Side-chain swaps in a minibinder against a barstar domain protein

The target was a barstar (barnase inhibitor) domain-containing protein from Gammaproteobacteria.

Target sequence: MTDCNDVFKFVDGPASYNTGEVFFARLDPLIASTDELLNSIYYLLWFPGYFGFNWNALEDCLSDFCWITEKKIIIVHDRLPNIPSDDLKVYLEILMDVAMDWMGHEQHVLEVIFQEKDRENIKKILIS

Starting binder sequence: GDEEIIRRVVVEYFERFVRENGRVPEYHELRQLFHQAVNQIMDEGVHMNARGLKFIQQQFLDLLEEYSNQ

The predicted pose of the binder on its target:
């Protein structure tokens, strides 16, 4: 099983990036429902209008990015979304899978950022 | 409130682009302005839930349409 330490980036403090060569999407730290998570990502990453607001649709859009011109796409979590643990596990698994799929790809790279303080909880959720 | 901050920041980013470049932003440039504006709005203390993100996106699209029709 791939270790999240090899796929996710963990930082200490606010993540910040301000060049035009990076598509930087910072999630609201106060997300408290799965619907809010899916809606926030939809707008932040400018997902196409046919997005179905479910996990399969999320994985499909995160695997595509044809509407984004920047090579590097960064999704930042200043806090883990406060959603049911089963949903959070699926979310984290999708992020791991799609970030790994982009590794070495010519068109895009997906960087997924979490806080160092959340590392152990993420590991526990993924193993559960 | 939050809508007033959002409108001000969105207008500032969009109009600065037009002043500096002499044209409206292309779609990919509009997305970059959107991210810059979102970051500034969050820095000013506004929570960026999905409703707020939708509102910001729509404000940029409305401005693009308005300036493109001039």

All structures and binding changes described here came from a model's prediction of each variant's interface, and none was measured.

1. The swap A50L, in helix 3 of the binder, was computed to be unfavorable, and the starting design remained the baseline. Alanine had rested against target N39, and leucine reached target Y43 as well. Elsewhere, binder H35 gained contact with target F24 but lost its hydrogen bond to the backbone of target L44. The larger side chain may have shifted how the binder sat.

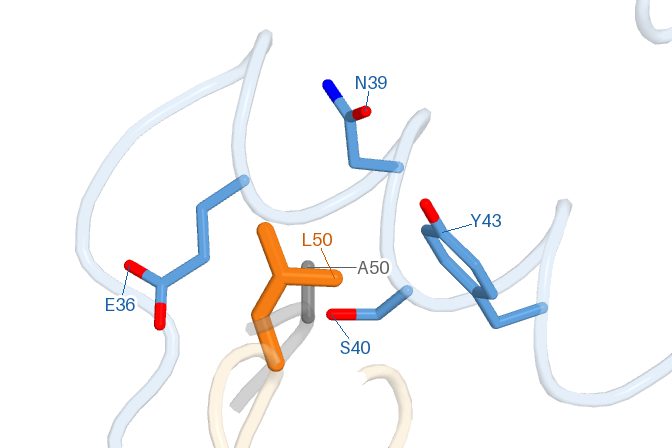
Binder swap A50L beside target N39 and Y43, with the old side chain in gray, the new one in orange and target residues in blue. Only one of the repeated predictions is pictured each time, with dashes for its possible hydrogen bonds; the text counts only contacts that most of the models share.

2. H47N, in the binder loop between helices 2 and 3, was predicted to be tolerated but brought no gain, so it was not kept. Histidine had lain against target L30, which asparagine only grazed. That contact apparently contributed little in this baseline.

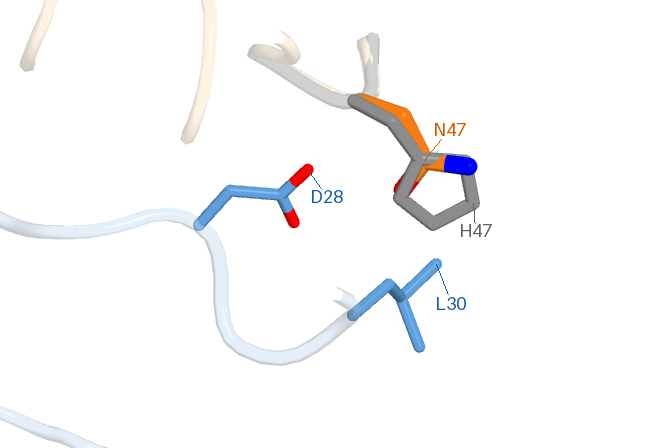
Binder swap H47N with target D28 and L30.

3. With L53F, in helix 3, the modelled interface deteriorated. Phenylalanine met the same target residues as leucine: S40, Y43 and L44. New contacts formed elsewhere with target R26 and D28, but binder H28 left target T69, and binder H35 lost its hydrogen bond to the backbone of target F24. The flat ring probably fitted this patch less well than leucine did.

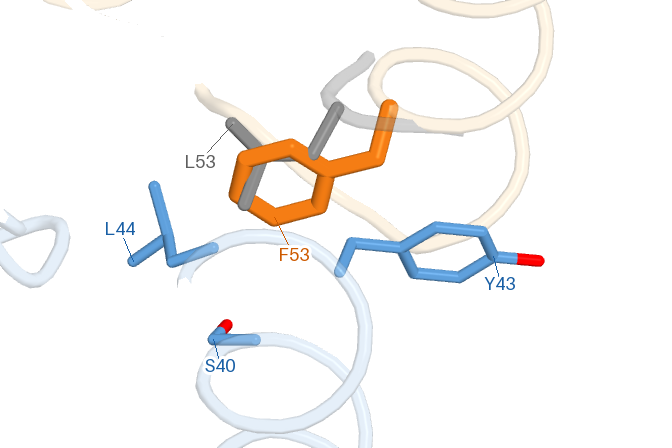
Binder swap L53F with target S40, Y43 and L44.

4. Q57W, farther along helix 3, was predicted to be severely damaging. Glutamine had leaned on target W46. The model could not place the tryptophan variant reliably, leaving no new contacts to interpret. One possibility is that the fused rings were too large for the space beside the target's own tryptophan.

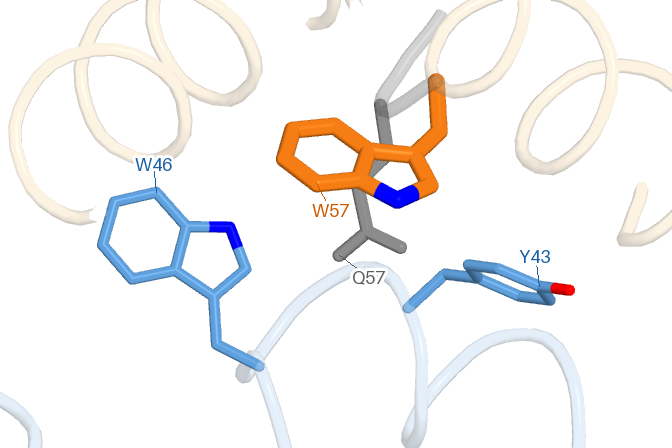
Binder swap Q57W with target Y43 and W46.

5. F34T, in helix 2, made the design far less likely to bind, by the model. Phenylalanine had set its ring against target W46, and with threonine no dependable arrangement of the complex emerged. A short, partly polar side chain presumably could not replace the broad nonpolar surface that an aromatic ring offers to tryptophan.

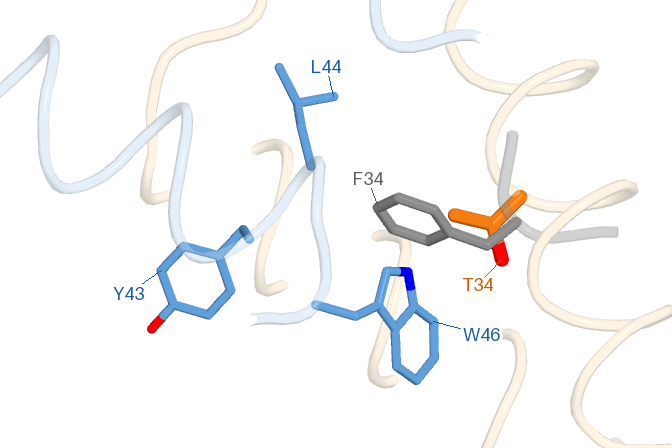
Binder swap F34T with target Y43, L44 and W46.

6. Q57Y was computed to be neutral, and the baseline kept its glutamine. Tyrosine retained the contact with target W46 and added target Y43. Binder L30 settled against target W46 and binder R31 reached target I68 and T69, while binder H28 lost target T69 and binder H35 lost its bond to the target L44 backbone. These gains and losses may have cancelled. Position 57 seemed to have room for a single ring, though not for tryptophan.

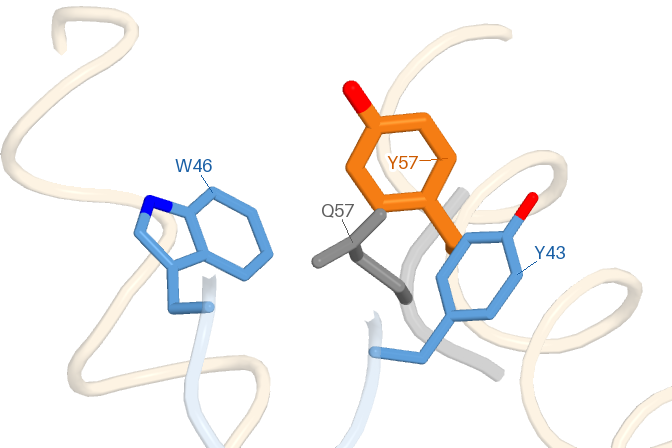
Binder swap Q57Y with target Y43 and W46.

7. With N39K, in the binder's helix 2, the modelled interface deteriorated sharply. Asparagine had made only glancing contact with target Y17, F24 and R26, and the lysine variant could not be positioned with any certainty. A longer, positively charged side chain may have been repelled by target R26. Even a lightly engaged position can restrict the choice of residue.

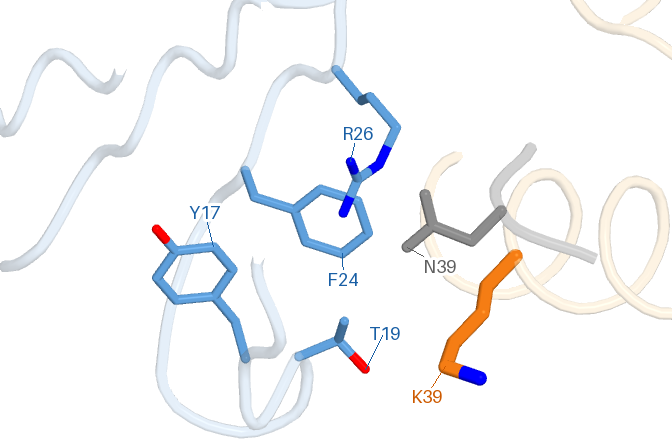
Binder swap N39K with target Y17, F24 and R26.

8. L30M, also in the binder's helix 2, was predicted to be damaging. Leucine and methionine each just brushed target W46, so the contacts did not explain the result.

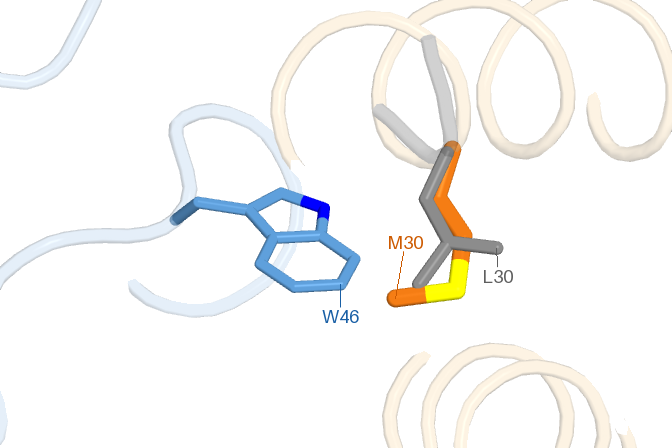
Binder swap L30M with target W46.

9. Q32D, in helix 2, left the design less likely to bind, by the model. Glutamine had formed a hydrogen bond with target E70, whereas aspartate placed a negative charge near that acidic side chain. An amide can donate a hydrogen bond to a carboxylate, but two carboxylates repel, which probably accounted for the loss.

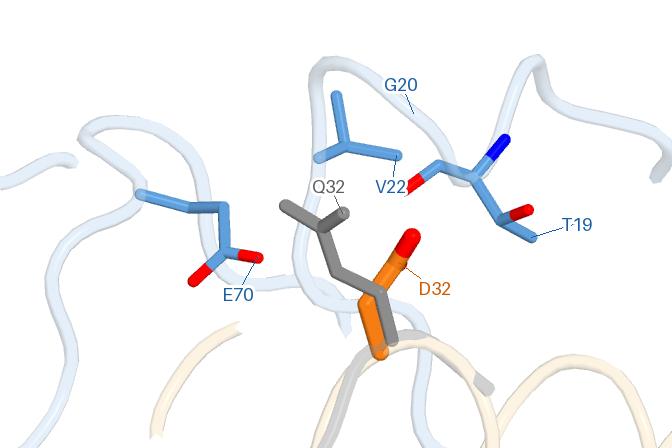
Binder swap Q32D with target V22 and E70.

10. The binder swap L30K was computed to be strongly unfavorable. Leucine had only skimmed target W46, yet with lysine the model found no trustworthy placement for the binder. Together with round 8, this suggested that leucine's shape and nonpolar character mattered, perhaps in supporting the binder's own helices.

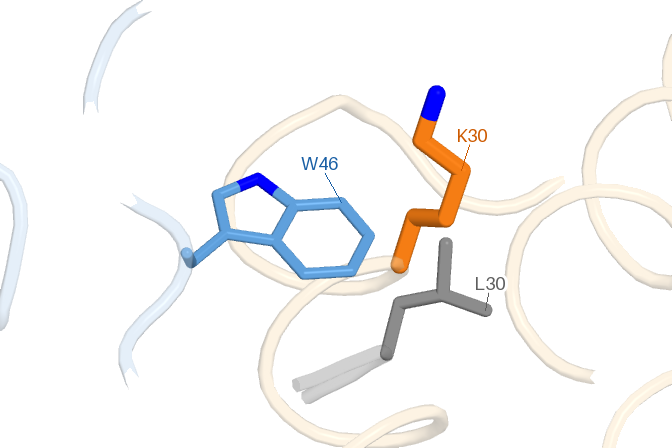
Binder swap L30K with target W46.

11. L53M was predicted to be damaging. Methionine preserved the contacts with target S40, Y43 and L44, and binder M48 even gained contact and a backbone hydrogen bond with target D28. The contacts alone gave no reason for the decline, although a flexible, unbranched chain may have filled the site less snugly than leucine.

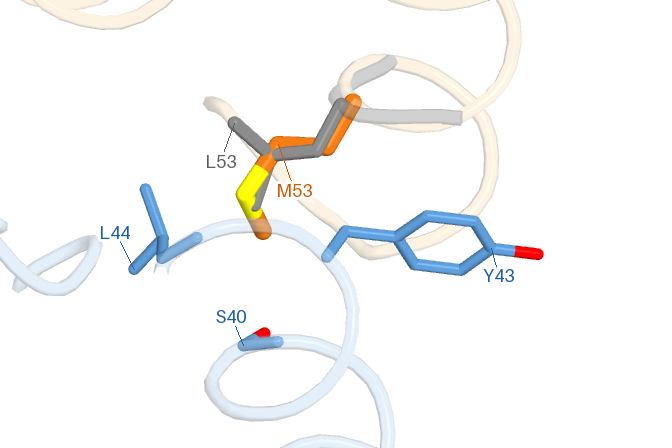
Binder swap L53M with target S40, Y43 and L44.

12. With L53S, the modelled interface deteriorated greatly. Leucine had covered target S40, Y43 and L44, while the serine variant yielded no reliable complex. Serine was probably too small and polar for this patch. Since phenylalanine and methionine had also fallen short, the site appeared to select for shape as well as hydrophobicity.

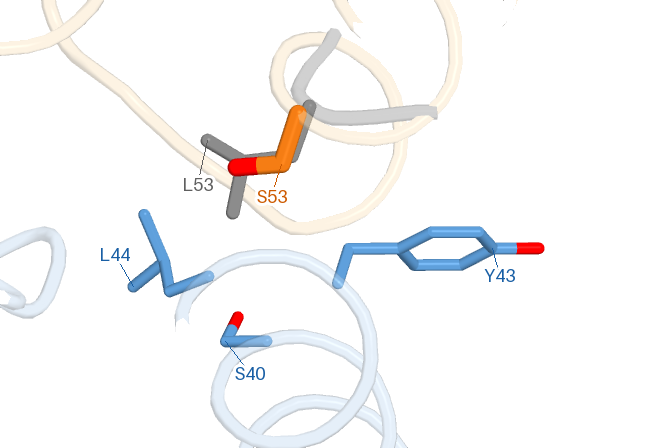
Binder swap L53S with target S40, Y43 and L44.

13. N49L, in the loop before helix 3, was predicted to be highly advantageous, and this variant became the baseline. Asparagine had hovered at the edge of target D28, E36 and S40. Leucine nestled against target D28, L30, I31 and E36. Binder M42 and H47 also engaged target D28, and binder Q32 gained a hydrogen bond to the backbone of target V22. The likely explanation is that leucine reached nonpolar surface on target L30 and I31 that asparagine had left unused, helping to seat the surrounding loop.

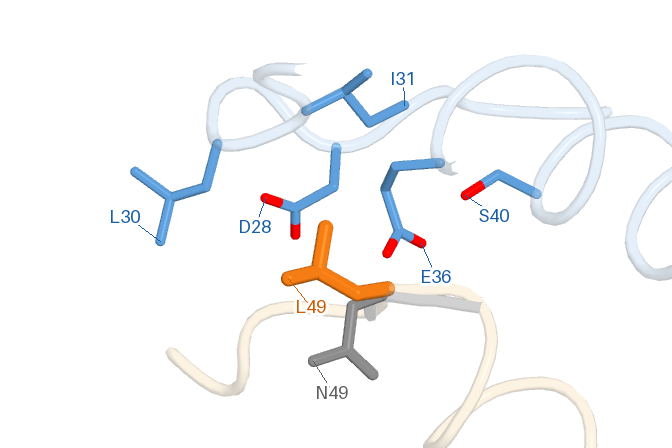
Binder swap N49L with target D28, L30, I31 and E36.

14. R31K, in helix 2, was computed to be favorable and was carried forward with N49L. Like arginine, lysine lay against target F23 and W46 and donated a hydrogen bond to the backbone of target W67. Binder Q32 lost its bond to the target V22 backbone. These contacts did not account for the gain, though the slimmer lysine may have fitted more easily beside the aromatic rings.

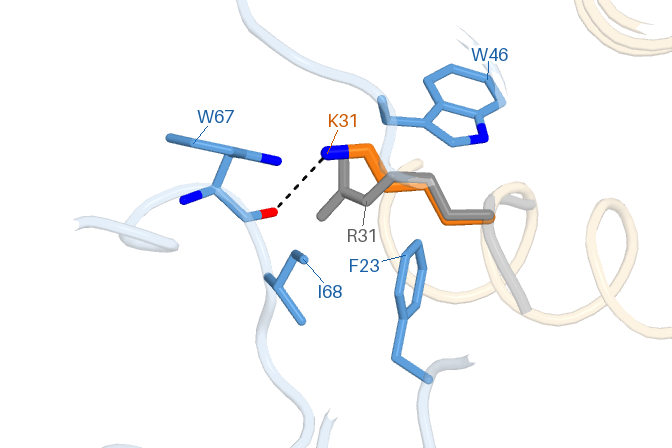
Binder swap R31K with target F23, W46 and W67.

15. A50I made the design much less likely to bind than the new baseline, by the model. Alanine had touched target N39 and Y43 while its backbone hydrogen-bonded to target E36. Isoleucine contacted target E36 and N39 but gave up that bond and the Y43 contact. Binder L49 also lost target E36, although binder Q32 regained its bond to target V22. As in round 1, bulk at this position probably kept helix 3 from sitting properly.

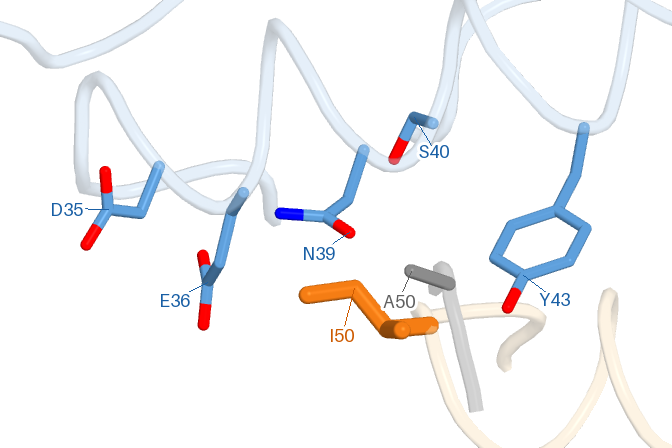
Binder swap A50I with target E36, N39 and Y43.

16. With H35L, in helix 2, the modelled interface improved, and the swap joined N49L and R31K in the baseline. By this stage histidine touched target T19 and F23, without the hydrogen bonds it had made in the starting design. Leucine lay against target F23 and F24. Binder Q32 added contacts with target V22 and E70, and the backbone of binder A50 bonded to target S40, while binder L49 lost target L30 and binder L53 lost target Y43. A nonpolar side chain plausibly suited the phenylalanines better than a histidine with no hydrogen-bonding partner on the target.

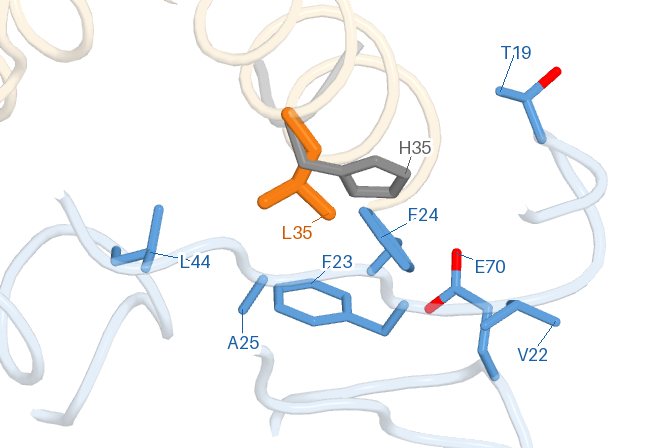
Binder swap H35L with target T19, F23 and F24.

17. A50S was predicted to be tolerated, with no advantage, and alanine stayed. Serine kept the backbone hydrogen bonds to target E36 and S40 and the contacts with target N39 and Y43, and its hydroxyl added a bond to target E36. Its small size probably let it fit, while the extra bond may only have repaid the cost of taking polar groups out of water.

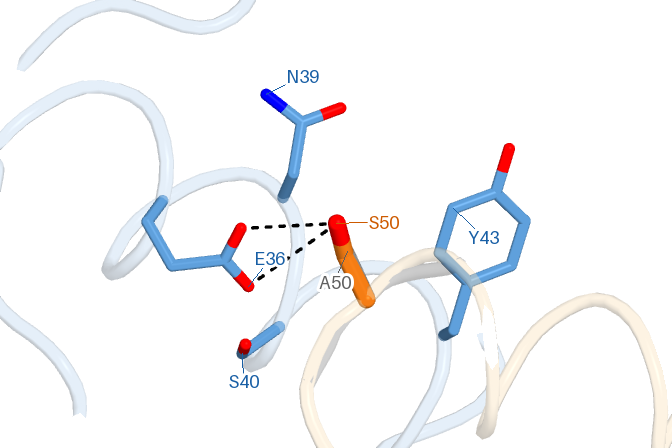
Binder swap A50S with target E36, N39, S40 and Y43.

18. L49P left the modelled interface about as good as before and was not adopted. Leucine had pressed against target D28, I31 and E36, whereas proline scarcely reached target D28, E36 and S40. Binder M42, H47 and M48 each lost an interaction with target D28, and binder L53 regained target Y43. The thinner contacts did not explain the even outcome. Proline may have compensated by stiffening the loop, so nonpolar contact may be only one way to improve on asparagine here.

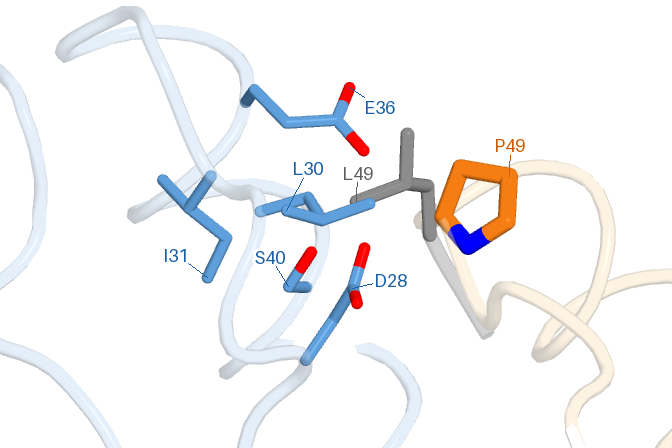
Binder swap L49P with target D28, I31, E36 and S40.

The best design overall was the baseline from round 16, carrying R31K, H35L and N49L. By the model, it was far more likely to bind than the starting design, and its interface was predicted with confidence.

Final binder sequence: GDEEIIRRVVVEYFERFVRENGRVPEYHELKQLFLQAVNQIMDEGVHMLARGLKFIQQQFLDLLEEYSNQ

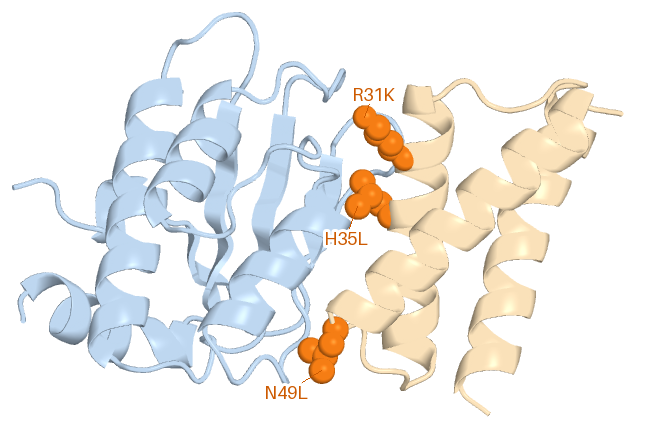
The whole final complex, with the target in pale blue, the binder in pale orange and the side chains changed by R31K, H35L and N49L as orange spheres.

The predictions favored a binder that surrounded target W46 using positions 31, 34 and 57. Binder position 31 did best with lysine, which also bonded to the target W67 backbone, position 34 with phenylalanine, and position 57 with glutamine or tyrosine. Leucine was preferred at binder position 35, against target F23 and F24, and at position 53, against target S40 and L44. It was also preferred at binder position 30, despite little direct contact.

Around the start of helix 3, the predictions favored leucine at binder position 49, facing target D28, I31 and E36, with proline about equal. Binder position 50 called for a small residue, alanine or serine, whose backbone could bond to target E36 and S40. Neutral amides suited binder positions 32 and 39, which hydrogen-bonded to target E70 and R26, respectively.

The binder choices to avoid, by the model, were like charges next to target E70 and R26, bulky side chains at position 50, tryptophan at 57, methionine or lysine at 30, phenylalanine or methionine at 53, and small polar residues at 34 or 53.